User: The target is a GIY-YIG domain-containing protein from unclassified Candidatus Bathyarchaeota.

Target sequence: MSQPQLRMRQTIGGYTFEGPYMTPDLVPQSPAVYAIVCSDQRNYYLLDVGYSADARRAVKRSPRRRCWEANTRGALMYSFLVDGQLDEAGYRALEKEIRGKYPQVPCGQR

Starting nanobody, numbered sequentially: QVQLVESGGGSVQAGGSLRLSCAASGYTDSIYSIAWFRQAPGKGDERVAVILISSGVTNYADSVKGRFTISQDNAKNTVYLQMNSLKPEDTALYYCASETILGPNEFSNNWGQGTQVTVSS

Folding the sequences together gives this model.
């Protein structure tokens, strides 16, 4: 039995994200929770978690990019979680839940 | 550094049951969560269920709520997926994945190879 496609997924805070991708161009132009990560080629480091109604625009234009660049250990990468059944309040609750699973996410202070 | 091995897949008629196992080995003390995913022919991946190891909190996809149960046996470092009332649309490759939190913002993910479940009508 083949394993058709076990790629471009990661679990962050117990939730499944698509990614990580090296380009923000793959982030959807729709509501999503997004995660900014980097890797030292063994492990991932979570730099930021956010929500936006247009996640691609938010990631590309984020004023927090300076923080991401200051805290990264490699190339910045982008992951996102889309759930069509969530409204804005649901996405915001999800963003908060995911961020809260890590003791110290360096960027995206409220 | 965490390895996951699935077992328990097979063929069953609609309405039947199967129990899948996800056995973890290696540095298992830091595992934060284990989730079951499935990949059906012609469809994208779906997270079916997740369990947070320390708290025991679970969550399920709407498509399997009331039919599937995720559980753990920490003495065996194994997570189970009990699948009841199986339907042909549950046919998929089932695999487990772990998340290990290694530091303040450091984590890793590990995936198993998967076990095939086939439900015939």

Reply: All structures here are computed, and each edit's effect is inferred from the predicted interface rather than measured.

User: What does L102F+N109S do in the binder's CDR3?

Reply: The modelled interaction gets weaker. Phe102 meets the target's Asn43 as leucine did, and Ser109 keeps asparagine's contacts with target Gln10 and Thr11, including a hydrogen bond. Binder Tyr32 loses touch with target Gly13, but these small shifts don't clearly explain the decline. The starting design remains the incumbent.

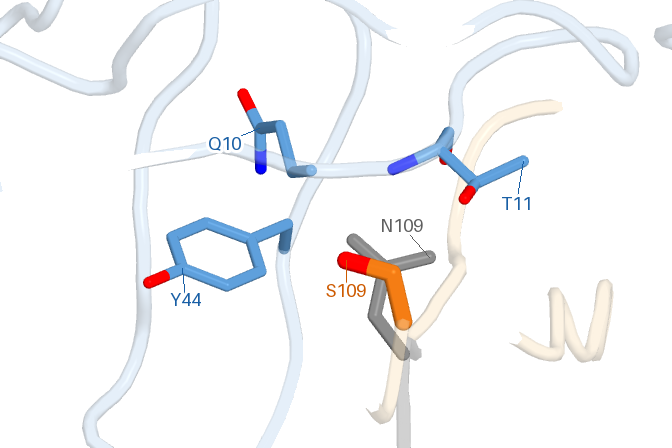
N109S beside target Gln10, Thr11 and Tyr44, with the old side chain gray, the new one orange and the target blue. These views use one predicted model apiece and draw its polar contacts as dashes; the text follows the consensus of the predictions, so the two can differ.

User: And E99D+P104T, in the same loop?

Reply: This candidate also weakens the modelled interaction. Binder Glu99 hydrogen-bonds to the target's Gly13 and Gly14 backbone and to Tyr102. The shorter aspartate keeps the glycine bonds but loses Tyr102 and a contact with Ile12. Thr104 preserves proline's backbone bond to target Gln104, so lost reach is the likelier cause, though the edits aren't separated.

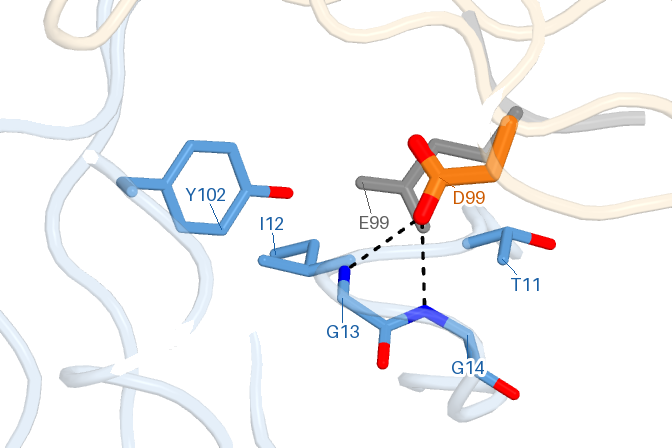
E99D with target Thr11, Ile12, Gly13, Gly14 and Tyr102.

User: What about N105F+F107W?

Reply: The modelled interaction becomes far weaker, and the binder cannot be placed reliably. In the incumbent, CDR3's Asn105 and Phe107 pair backbone to backbone with target Leu46 and Tyr44, while the phenyl ring nestles among Ile12, Val37, Tyr44, Leu46 and Tyr102. Either larger side chain might crowd this strand pairing.

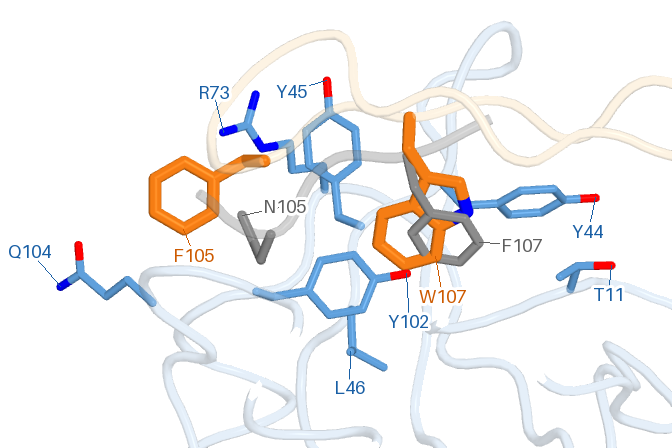
N105F+F107W laid onto the earlier pose, near target Tyr44, Tyr45, Leu46 and Tyr102.

User: How does S33A+I34V fare in CDR1?

Reply: It leaves the modelled interaction essentially unchanged, and the incumbent stays. Ser33 only grazes target Thr11 and Gly14, and alanine grazes just Gly14. Neither residue at 34 makes steady contact, so little seems at stake.

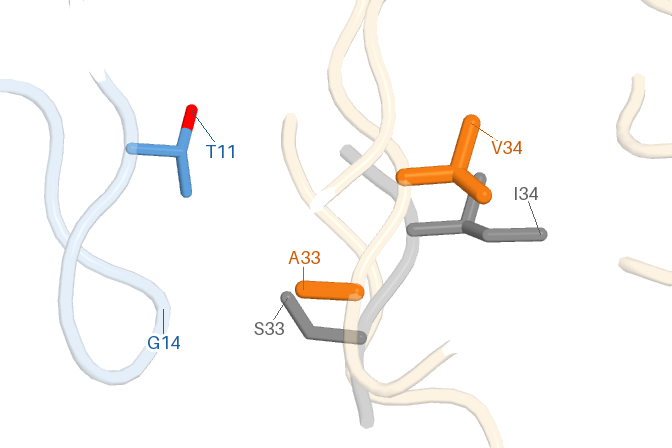
S33A+I34V near target Thr11 and Gly14.

User: What happens with Y32R, next door?

Reply: The modelled interaction weakens sharply. Binder Tyr32 lies against target Gly13 and the helix residue Lys101, hydrogen-bonding to the latter. With arginine, no dependable arrangement emerges. A positive charge beside that lysine may be unfavorable.

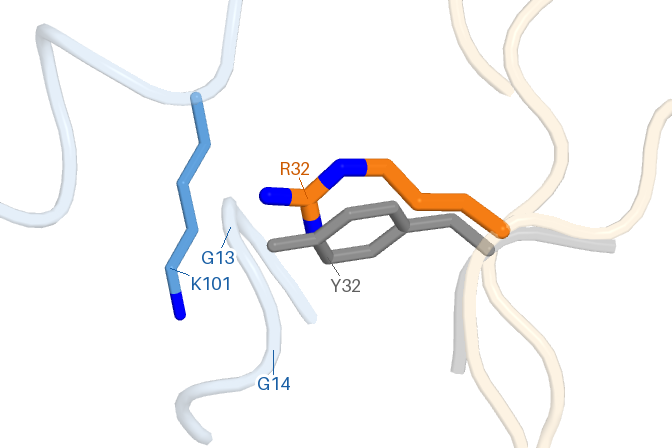
Y32R near target Gly13, Gly14 and Lys101.

User: And the combination Y32R+P104A?

Reply: Again the modelled interaction is weaker than the incumbent's, though less drastically. Arg32 touches target Lys101 and bonds to its backbone but lacks the Gly13 contact, while Ala104 keeps the backbone bond to target Gln104. Framework Asp45 loses its salt bridge to target Arg9. The contacts don't explain why adding alanine softens the loss.

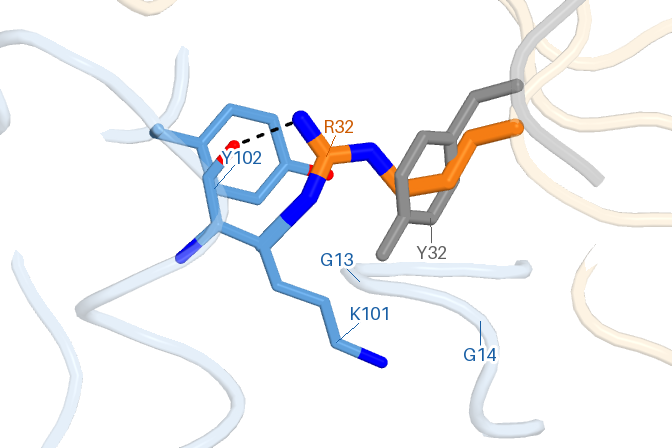
Y32R with target Gly13, Gly14, Lys101 and Tyr102.

User: What does S33M+S54R bring?

Reply: A stronger modelled interaction, making this the new incumbent. Methionine rests against target Thr11 and Gly14, which serine only brushed, and binder Glu99 and Asn109 each gain a hydrogen bond to Thr11. Arg54, in CDR2, has no steady target contact, like the serine before it. The snugger fit may help, but neither edit can be credited alone.

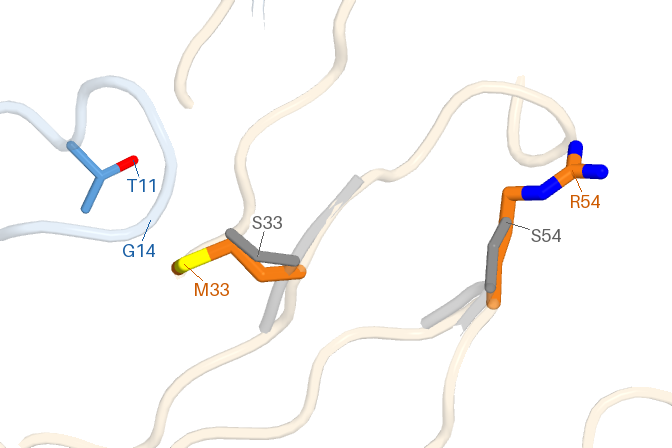
S33M+S54R, with target Thr11 and Gly14.

User: How about E99F+G103W in CDR3?

Reply: The modelled interaction gets much weaker, with no trustworthy placement of the binder. Phenylalanine cannot supply Glu99's side-chain hydrogen bonds to the target's Thr11, Gly13, Gly14 and Tyr102. Tryptophan adds bulk where a flexible glycine skimmed target Pro103. Either could be responsible.

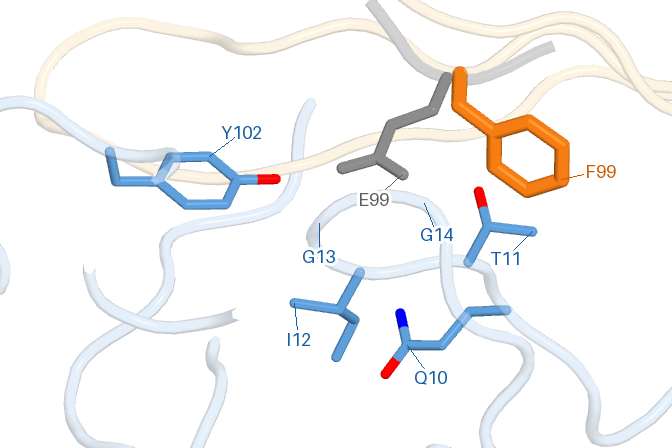
E99F laid onto the earlier pose, among target Gln10 through Gly14 and Tyr102.

User: What does F107L do?

Reply: It greatly weakens the modelled interaction. Leucine keeps the backbone bond to target Tyr44 and touches Tyr44 and Tyr102, but no longer reaches Ile12, Val37 or Leu46. It seems to fill the hydrophobic pocket less completely, which is costly in this incumbent.

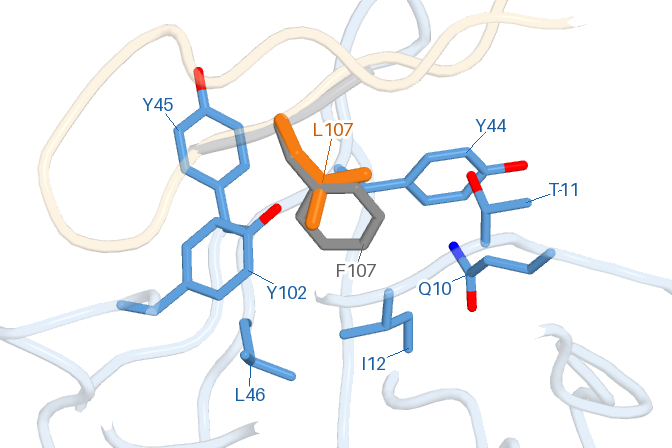
F107L among target Ile12, Tyr44, Leu46 and Tyr102.

User: And Y32L?

Reply: The modelled interaction gets stronger, and this candidate becomes the incumbent. Tyrosine touched target Gly13, Gly14 and Lys101, whereas leucine keeps only Gly13. Binder Phe107 also picks up target Tyr45. The contacts don't readily explain the gain, though a compact, uncharged side chain may sit more easily here than tyrosine or arginine.

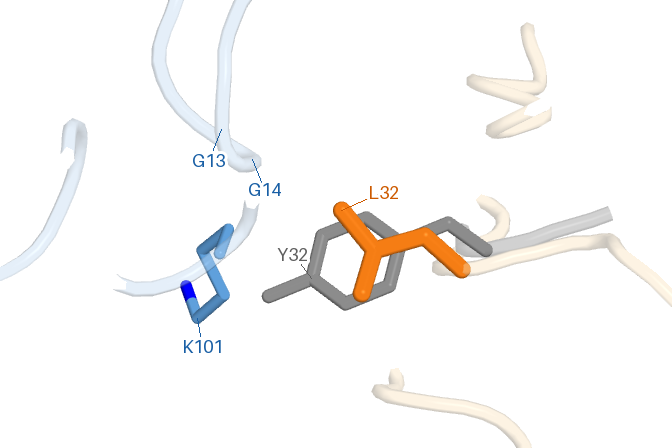
Y32L beside target Gly13, Gly14 and Lys101.

User: What about I101Q in CDR3?

Reply: Here the modelled interaction weakens. Glutamine retains isoleucine's contact with target Tyr102 and adds a hydrogen bond to the target's Lys101 backbone, but binder Asn105 and Phe107 both lose contact with target Tyr45. A nonpolar neighbor for Tyr102 may be worth more than the extra bond.

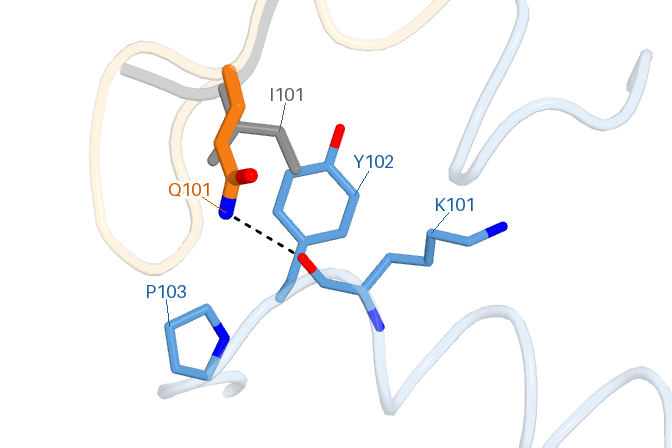
I101Q with target Lys101, Tyr102 and Pro103.

User: What comes of S30R+M33S in CDR1?

Reply: The modelled interaction strengthens, so both edits enter the incumbent. Position 30 has no steady target contact before or after, and the restored Ser33 only skims target Thr11 and Gly14. Framework Arg47 even loses its bond to the target's Gly14 backbone. The contacts don't account for the improvement, but methionine is evidently dispensable here.

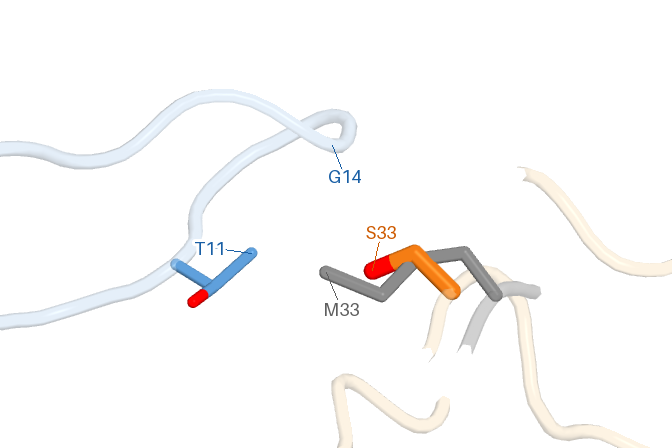
M33S near target Thr11 and Gly14.

User: And G103Y+S108G in CDR3?

Reply: That candidate's modelled interaction is far weaker, and its placement is uncertain. Binder Gly103 and Ser108 only brushed target Pro103 and Asn43, respectively. Replacing one glycine and introducing another may disturb the loop's shape, though neither edit is isolated.

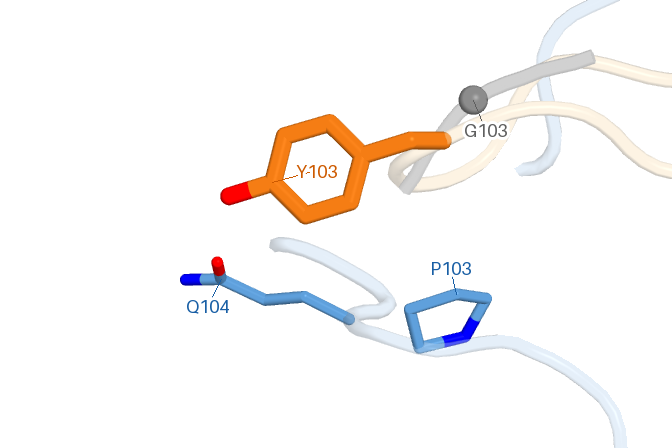
G103Y beside target Pro103 and Gln104.

User: What does F107L do in the present incumbent?

Reply: This time the modelled interaction stays about the same, and Phe107 is kept. Leucine again holds target Tyr44 and Tyr102 while losing Ile12, Val37 and Leu46. Binder Asn109 gains a hydrogen bond to target Gln10, which may compensate. Since the pocket losses match the earlier ones, their cost appears to depend on the rest of the binder.

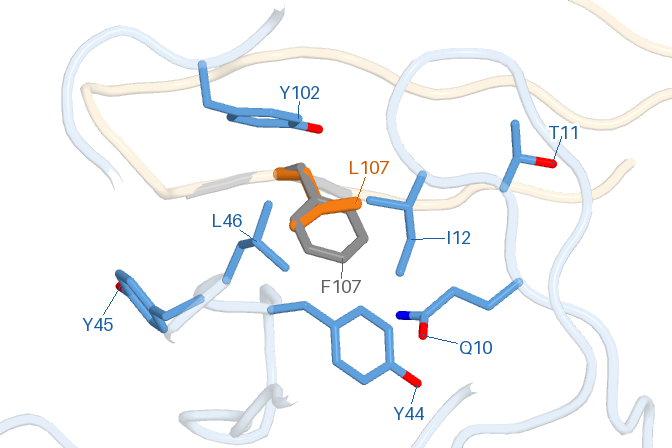
F107L with target Gln10, Ile12, Tyr44, Leu46 and Tyr102.

User: How does L102I+N105D fare?

Reply: It gives a weaker modelled interaction. Ile102 keeps leucine's contact with target Asn43. Asp105 retains the backbone pairing with target Leu46 and the contact with Pro106, but loses the side-chain bond to Leu46's backbone and the close fit against Tyr45 and Leu46. Aspartate lacks asparagine's amide donor, a plausible cause, although Ile102 may contribute.

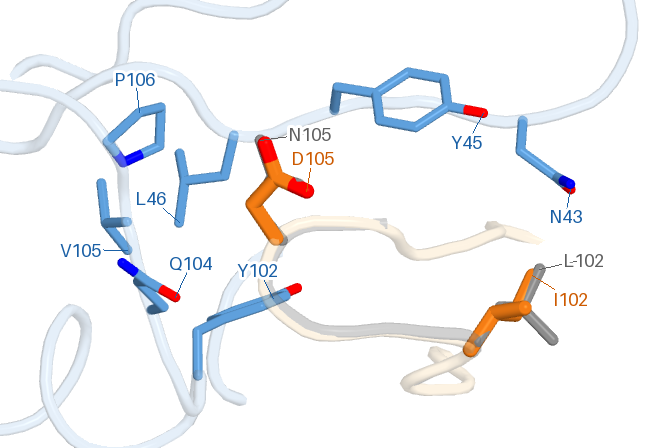
L102I+N105D near target Asn43, Tyr45, Leu46 and Pro106.

User: And L52N in CDR2?

Reply: The modelled interaction gets weaker, so leucine stays. It lightly touches target Gly14 and Lys101, while asparagine brushes only Lys101. Nonpolar cover may help at this edge, but such faint contacts explain little.

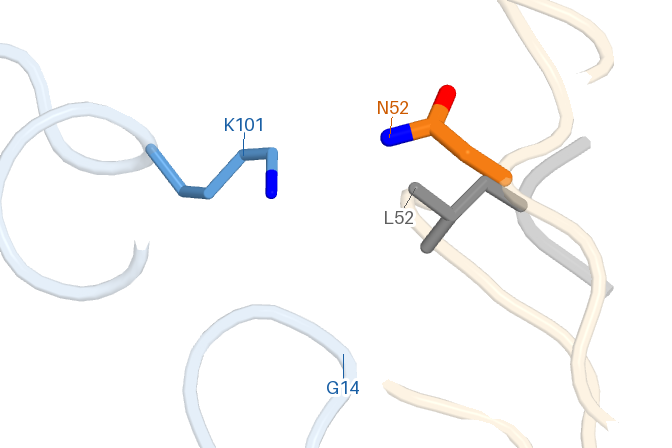
L52N near target Gly14 and Lys101.

User: Which design comes out best overall?

Reply: The incumbent carrying S30R+Y32L+S54R, with position 33 back to serine. Its modelled interaction is far stronger than the starting design's, and its interface is confidently predicted.

Final sequence: QVQLVESGGGSVQAGGSLRLSCAASGYTDRILSIAWFRQAPGKGDERVAVILIRSGVTNYADSVKGRFTISQDNAKNTVYLQMNSLKPEDTALYYCASETILGPNEFSNNWGQGTQVTVSS

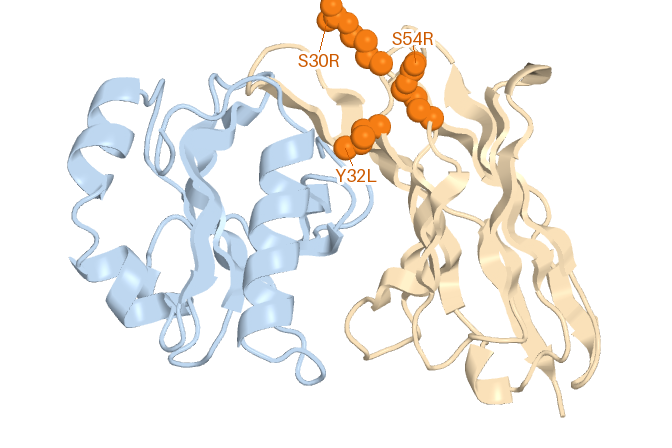
The final complex, with the target pale blue, the binder pale orange and side chains that differ from the start as orange spheres.

User: What does this target want from a binder?

Reply: The predictions favor an intact CDR3 paired with the target's Tyr44 to Leu46 strand. Binder Asn105 supplies an amide donor to Leu46's backbone, and Phe107 fills the neighboring hydrophobic pocket, where leucine is tolerated in only one of two backgrounds. Glu99 offers the length and hydrogen-bond acceptors to reach target Gly13, Gly14 and Tyr102, with nonpolar Ile101 alongside that tyrosine. Binder Glu106, bonding to target Asn43 and Tyr45, and Asp45, pairing with target Arg9, also support the interface but are never varied.

Outside CDR3, the predictions favor leucine at binder positions 32 and 52. Arg30 and Arg54 arrive in improved candidates, but neither is isolated or steadily touches the target. They disfavor arginine at 32, glutamine at 101 and asparagine at 52. Bulky aromatics at 99, 103 or 105 and tryptophan at 107 also look best avoided, although each appears only alongside another edit.